# Fitting a helical minibinder to a transposase's strands

How does a small helical protein grip a surface that mixes oily side chains with positive charges? The site on this Thermoprotei transposase is built mostly of strands, bearing tyrosines, valines and a tryptophan among several lysines. A binder has to cover the nonpolar parts while leaving the charged groups access to water or a partner.

Target sequence: MSKVRIIDGYRRILAVQREYVEELKEYNNLVKKFGFYLKPTHVVSVKGKKYIYHGRYWWKITYVREHGKTKVKWKYVGKDVPRGLPQPPRNPLKGLNYMREGNDVILNLDSFSKFKHIFYGLKLVIKE

Starting binder, 82 residues: QTAAERAEASQKAQNRLKRIRSILEDRLENGNLDQDKILFLYFEYADIVLDLKGLGSISEEQKELIEEIESLFWELLDRIFQ

Modelled complex:
Amino acid sequence: MSKVRIIDGYRRILAVQREYVEELKEYNNLVKKFGFYLKPTHVVSVKGKKYIYHGRYWWKITYVREHGKTKVKWKYVGKDVPRGLPQPPRNPLKGLNYMREGNDVILNLDSFSKFKHIFYGLKLVIKE
Amino acid sequence: QTAAERAEASQKAQNRLKRIRSILEDRLENGNLDQDKILFLYFEYADIVLDLKGLGSISEEQKELIEEIESLFWELLDRIFQ
């Protein structure tokens, strides 16, 4: 499967994400009252590699009592909007998944095609 | 939390890790590279490891299991993003 390395692509992604994160903050202030939290990204770190997923990653806030003290514990519950909650603001990066190396990003060609408008003018290196 | 409760929680966490290992092995063998399910498994795995660390000790068997699971995740993700 063909891959694309986008030089400085990560900085471009952060610029797009910044505005969405501000909009999401208000939404999360609302849904936290129902014990939920919507994360717009997640990072998987395995064997020194970082894989970043942009989307809808729902977490449930729970309170666990240990040794007479209450601790907050987060549990991942999926990508679907929990029943009874309003629809979240649209994540413009939803479905953008890549491996990050410094300021560069590596993703498959199909995923790049869906998001090429974000990376306009950046240097691309095609990997076979 | 008593010593008996910690031991029970530790064994329960170990059993959950063994289940995750089995699922990852099956997906790797069958070439099932569904990223959404792999991501969900990774979040579950990370939560279990945090629970084990919170119990104060990780056995040698548990350390080996964790290393196996990390290698399985690496192989699956490498196939997806290579």

All structures and outcomes here are computed predictions, not measurements. The binder meets the target mainly through helices 2 and 3. Each candidate is made from the best design so far, called the reference, and compared with it. Residues belong to the binder unless marked as the target's.

## Along the target's H42–K49 stretch

Is there any predicted binding penalty from W74A? None; it brings a gain. On helix 3, W74 lies against the target's V46 and K47. Alanine keeps only the K47 contact, while D78 gains a hydrogen bond to the target's Y51. Removing the bulky ring may let the helix settle more comfortably. This candidate becomes the reference.

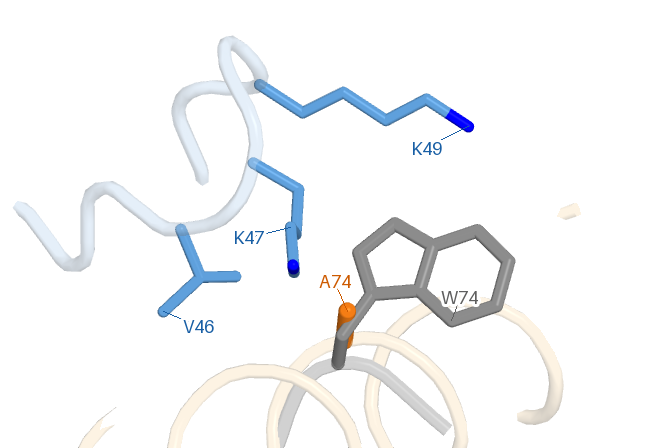
W74A beside the target's V46, K47 and K49, with the old side chain in gray, the new one in orange and target residues in blue. These views use one predicted model apiece and draw its polar contacts as dashes; only those that persist from model to model count as bonds in the text.

Could Y42S weaken the interaction with the target? Yes, the prediction is that it does. Y42, on helix 2, covers the target's V44 and hydrogen-bonds to the backbone of the target's S45. With serine, the binder can no longer be placed reliably. Serine may be too short to replace either interaction, and the reference keeps Y42.

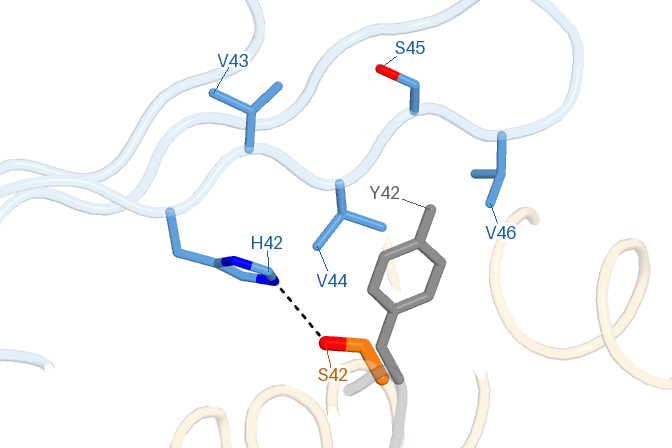
Y42S beside target residues H42 through V46.

In what direction, if any, would Y42N move predicted binding? Upward. Asparagine stays against the target's V44 and trades the backbone hydrogen bond for one to the target's H42. F43, A74 and F81 also gain contacts with the target's Y57, V46 and M99, respectively. A large ring is apparently unnecessary here, provided the polar side chain reaches far enough. Y42N is carried forward.

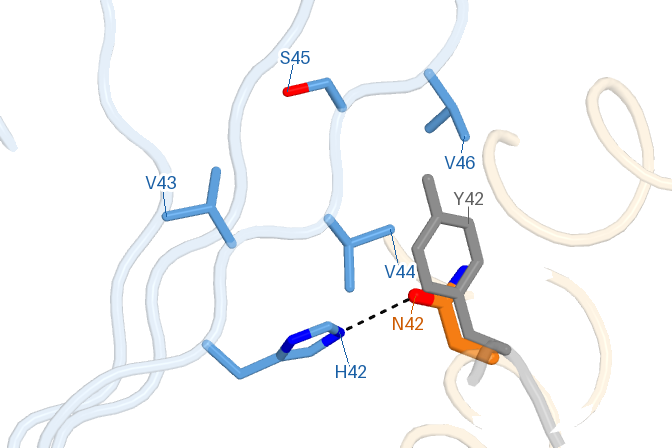
Y42N beside target residues H42 through V46.

Are N32D and D78E together expected to help, hurt or be neutral? They help. Loop position 32 has no lasting contact with the target in either form. On helix 3, E78 retains the salt bridge to the target's K49 but gives up the hydrogen bond to the target's Y51, while Q82 gains one to that same lysine. Glutamate's longer reach may suit this spot, though neither edit is tested alone. Both join the reference.

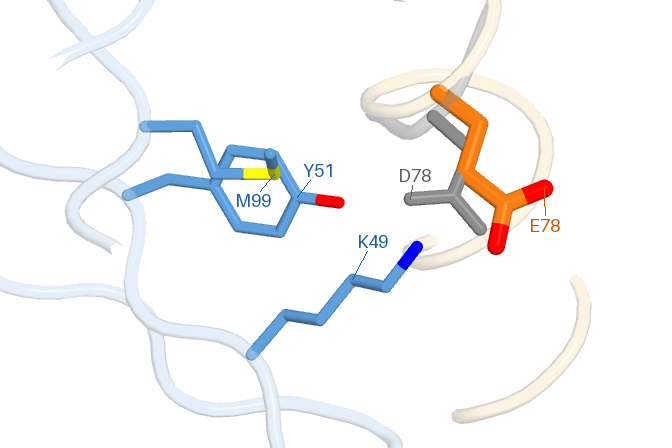
D78E near the target's K49, Y51 and M99.

## The aromatic patches

Does F43W carry a predicted binding penalty? Yes, it does. F43, on helix 2, nestles among the target's H42, Y57, W59 and Y76. Tryptophan keeps these neighbors and adds a hydrogen bond to the histidine, so the contacts do not explain the loss. The larger ring may simply fit less well. F43 stays.

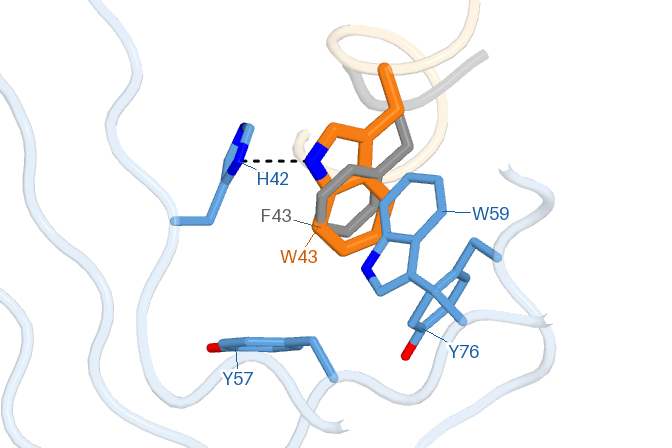
F43W among the target's H42, Y57, W59 and Y76.

Could L39K, S71E and F81L together weaken the interaction? Yes, the predicted loss is large, and no dependable arrangement of the complex emerges. In the reference, L39 on helix 2 rests against the target's Y53 and Y57. On helix 3, S71 hydrogen-bonds to the target's K47, and F81 spans the target's Y51, Y53, N97, Y98 and M99. Adding charge at one aromatic patch and removing a ring from the other could both be costly, but the blame cannot be divided. None of the edits is kept.

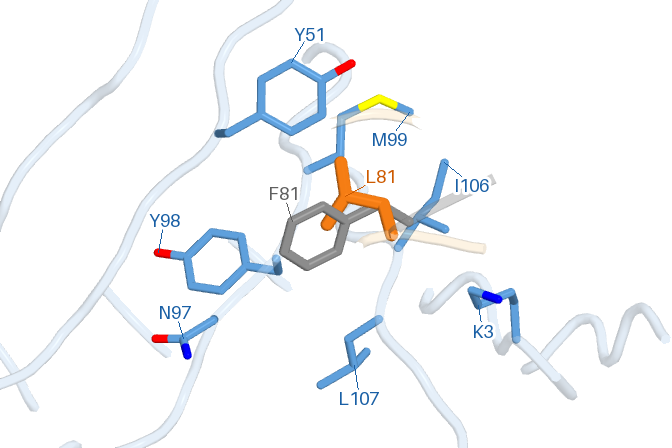
F81L, with the variant laid onto the earlier design's pose, near the target's Y51, N97, Y98 and M99.

Which way, if at all, would Q1M, D34N, L39P and E70A move predicted binding? It stays about level. Loop positions 1 and 34 form no consistent contacts, and position 70 only grazes the target's V46 before and after. Proline preserves leucine's contacts with the target's Y53 and Y57, and I38 now meets that Y53 too, but D36 loses its salt bridge to the target's K79. These changes may offset one another. The reference is unchanged.

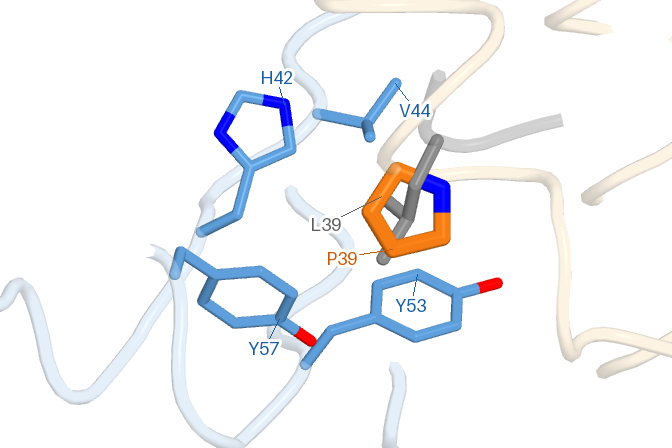
L39P near the target's H42, V44, Y53 and Y57.

Is L39P by itself expected to help, hurt or be neutral? It hurts. Proline again meets both target tyrosines, I38 again gains its contact, and the D36 salt bridge again disappears. This time Q35 also loses its hydrogen bond and nonpolar contact with the target's Y53. Proline's rigid backbone may disturb the loop leading into helix 2, a cost the previous candidate's other edits seem to compensate for. L39 stays.

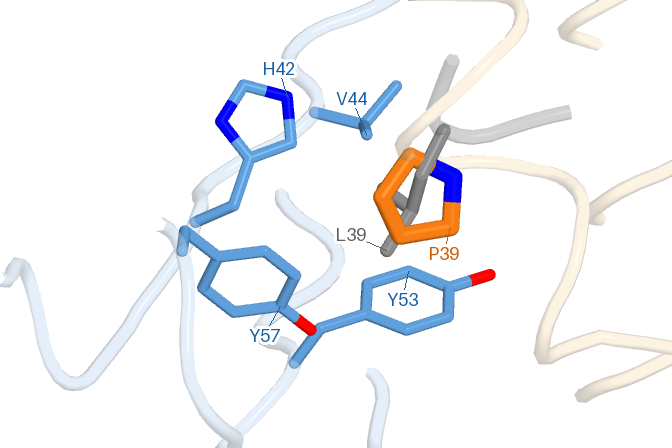
L39P as a single edit, near the target's H42, V44, Y53 and Y57.

## The nonpolar center and its charged rim

Is any binding penalty predicted from D36N, L77Q and R79Q? Yes, a large one, with the binder's placement left uncertain. D36N removes the loop's charge partner for the target's K79. On helix 3, L77Q puts a polar amide where leucine covers the target's V44 and Y51, while R79 has only a marginal contact with the target's K3. The first two edits are plausible causes, though neither is isolated. All are discarded.

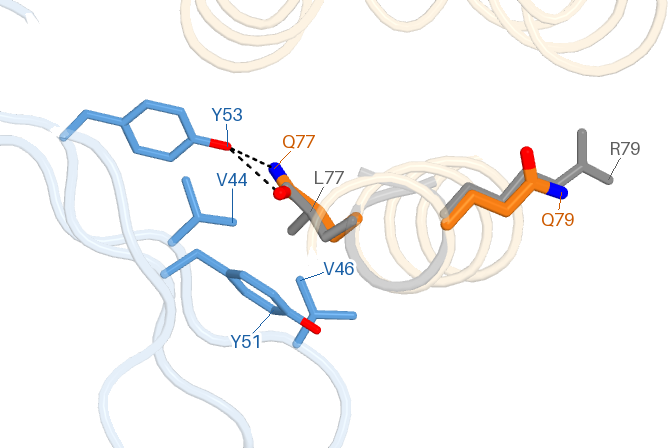
L77Q and R79Q, with the target's V44, V46, Y51 and Y53.

Could E44A weaken the interaction? That is unlikely; predicted binding stays similar. Neither glutamate nor alanine at this helix 2 position engages the target consistently. F40 loses its contact with the target's Y76, with little apparent consequence. With nothing gained, the reference keeps E44.

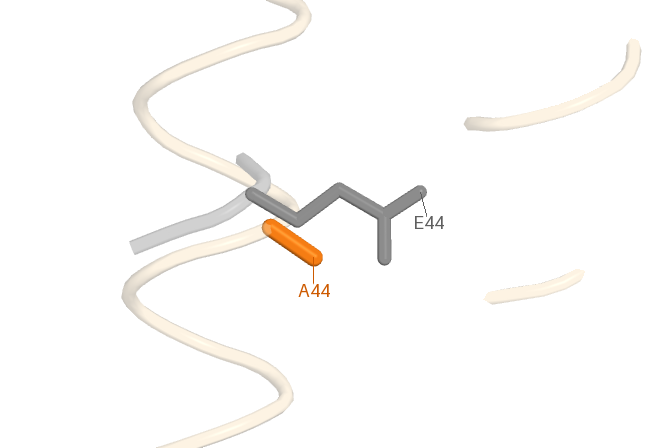
E44A, with no target residue close enough to be drawn.

In what direction would Q35K, L39A, A74T and E78H move predicted binding? Sharply downward, and the complex has no trustworthy model. Q35 and L39 both engage the target's Y53, the former through a hydrogen bond as well as packing. A74 sits against the target's V46 and K47, and E78 pairs with the target's K49. The edits shrink a nonpolar contact, add branching at position 74 and make the binder more positive against a lysine-rich surface. Any of these could contribute, and none is carried forward.

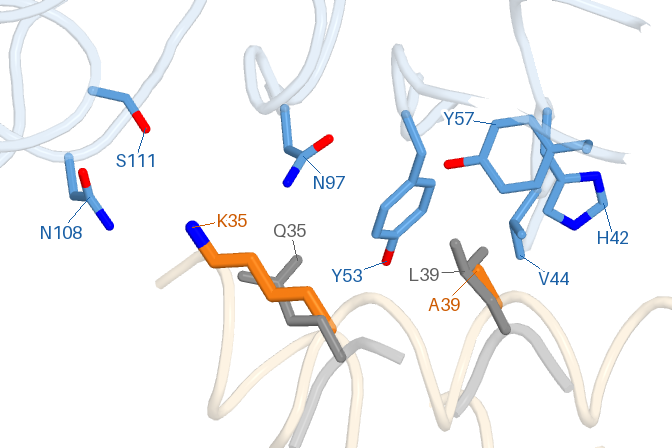
L39A and Q35K near target residues including H42, V44, Y53 and Y57.

Would D47E, D51Q and F81D help, hurt or be neutral in the prediction? They hurt badly, leaving the binding arrangement unresolved. D47 and D51 on helix 2 form salt bridges with the target's K73; the edits lengthen one and neutralize the other. F81D puts a carboxylate into the patch around the target's Y51, Y98 and M99, where shedding water would probably be expensive. That is a likely cause, though not a proven one. The reference stands.

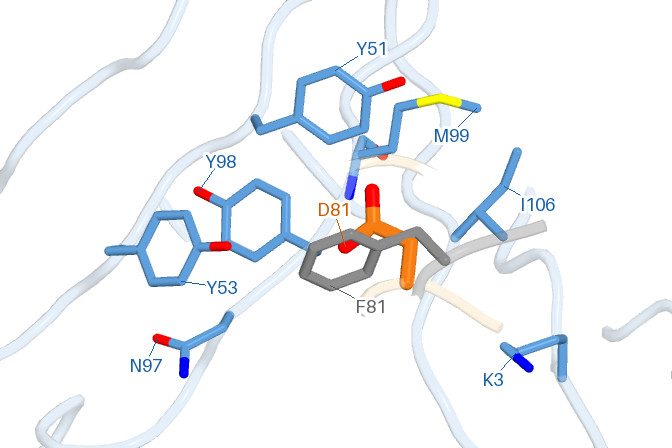
F81D, with the variant laid onto the earlier design's pose, near the target's Y51, Y53, N97, Y98 and M99.

Is there a predicted binding penalty from D47Y, L77V and Q82K? Yes, a severe one, and the binder finds no convincing position. Tyrosine cannot replace D47's salt bridge with the target's K73, and valine has less reach than L77 toward the target's V44 and Y51. Terminal Q82 touches the target's M99 and hydrogen-bonds to the target's K49, which a lysine might repel. Their separate effects are unknown, and all are dropped.

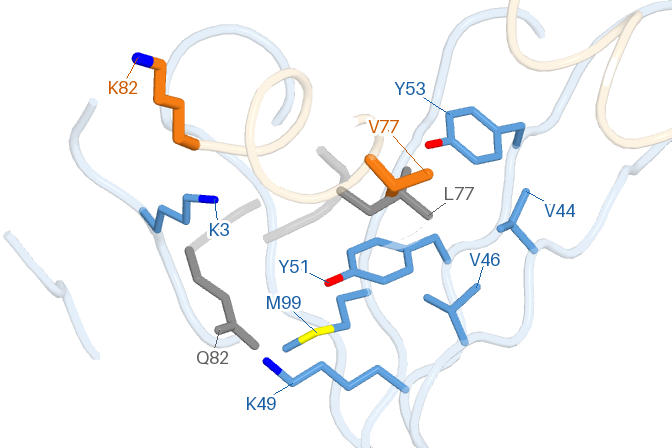
L77V and Q82K near target residues including V44, K49, Y51 and M99.

Could D36S, F43S, E67D and A74L weaken the interaction? Yes, they are predicted to weaken it greatly, with no reliable docking. The serines remove the charge facing the target's K79 and the ring among the target's H42, Y57, W59 and Y76. On helix 3, E67D shortens a salt-bridge partner of the target's K47, and A74L restores bulk beside the target's V46. Losing the ring seems especially risky, but this candidate cannot single it out. The reference is retained.

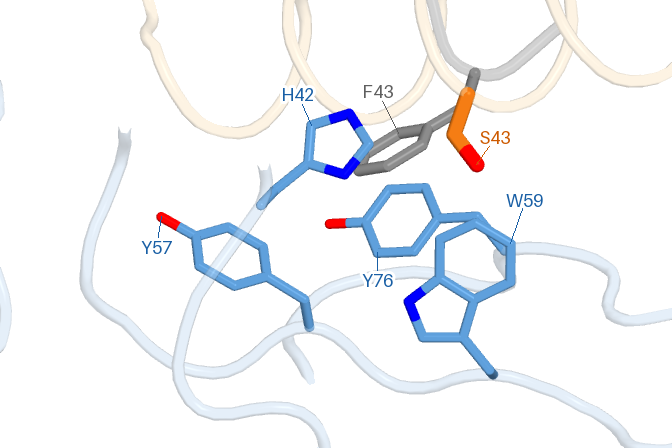
F43S among the target's H42, Y57, W59 and Y76.

## Helix 2 and the edge by the target's K47

Where, if anywhere, would L39T move predicted binding? Downward. Leucine touches the target's Y53 and Y57, whereas threonine touches the target's Y53 and H42. F40 also loses contact with the target's Y76. A shorter, partly polar side chain probably covers the tyrosine pair less well, so L39 remains.

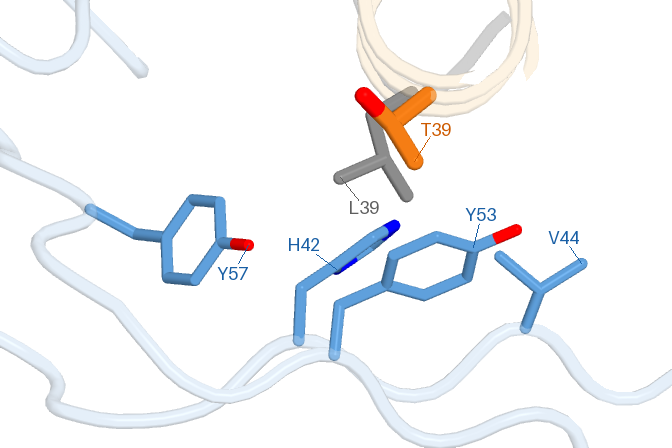
L39T near the target's H42, V44, Y53 and Y57.

Are I20V, A46E and S71D expected to help, hurt or be neutral? They help. Position 20, on helix 1, has no regular target contact either way, and E46, on helix 2, just brushes the target's H42 and V43. D71 replaces serine's hydrogen bond to the target's K47 with a salt bridge and close packing. That charge pairing is the most evident explanation, although it is not tested alone. All three edits enter the reference.

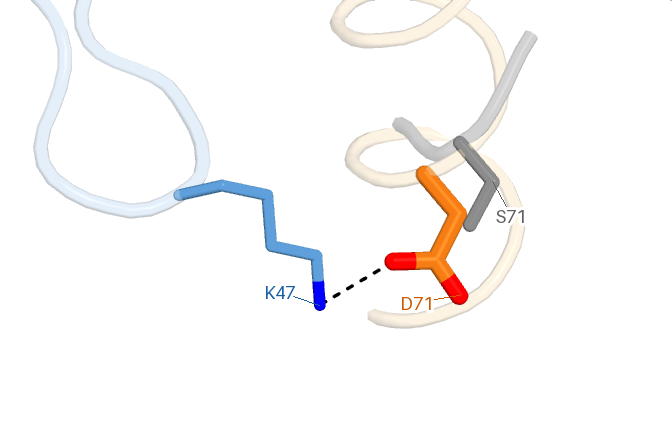
S71D beside the target's K47.

Is any binding penalty predicted from L39P, N42H, I48A and E70K? None; together they bring a gain. P39 keeps the target's Y53 and Y57 but loses the contact that L39 makes with the target's H42 in this reference. The binder's new H42 lies against that histidine while preserving asparagine's hydrogen bond to it and its contact with the target's V44. Position 48 stays out of steady contact, and position 70 remains peripheral.

Elsewhere, I38 gains the target's Y53, F81 reaches the target's L107, and D36 forms a backbone hydrogen bond with the target's K79, while E67 loses its salt bridge to the target's K47. Histidine may make up for the coverage that proline gives away, but no single edit can be credited. All four are kept.

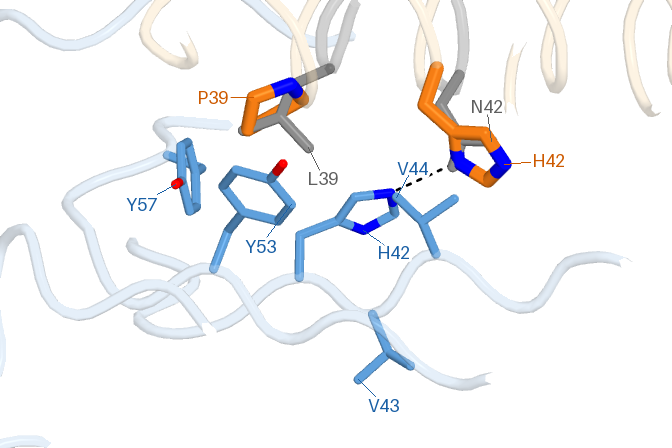
L39P and N42H near the target's H42, V43, V44, Y53 and Y57.

## The whole interface

This last candidate is the best overall, with a confidently modelled interface and predicted binding far better than the starting design's. It carries I20V, N32D, L39P, Y42H, A46E, I48A, E70K, S71D, W74A and D78E.

Final sequence: QTAAERAEASQKAQNRLKRVRSILEDRLENGDLDQDKIPFLHFEYEDAVLDLKGLGSISEEQKELIEEIKDLFAELLERIFQ

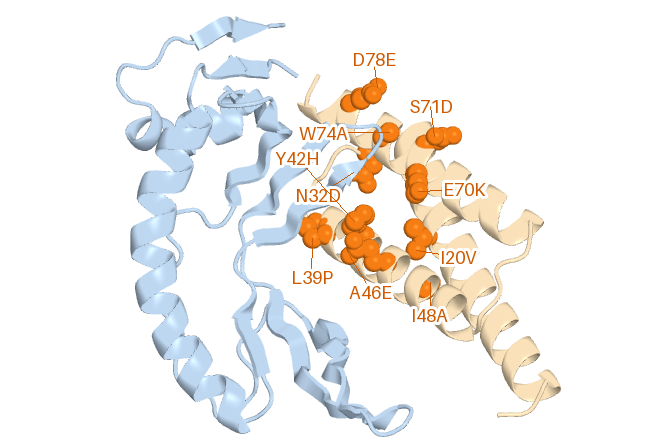
The final complex, with the target in pale blue, the binder in pale orange and side chains that differ from the start as orange spheres.

The predictions favor nonpolar cover for the target's aromatic patches. F43 sits among the target's H42, Y57, W59 and Y76, where tryptophan does worse. L77 covers the target's V44, Y51 and Y53, and F81 spreads from those tyrosines to the target's Y98, M99 and L107. Candidates that make these positions smaller or polar fare very poorly, though always with other edits present.

Position 39 favors a nonpolar side chain against the target's Y53 and Y57. Leucine beats threonine, and also beats proline unless other edits accompany it. Position 42 favors a medium-sized polar group that reaches the target's H42 and V44: asparagine, or histidine in the final combination. Position 74 favors alanine over tryptophan.

At the rim, the modelled interface favors acids and amides, with D71 facing the target's K47, Q82 its K49 and Q35 its Y53. The predictions argue against serine at 42, bulk at 74 and, more tentatively, burying charge or stripping away the lysines' acidic partners.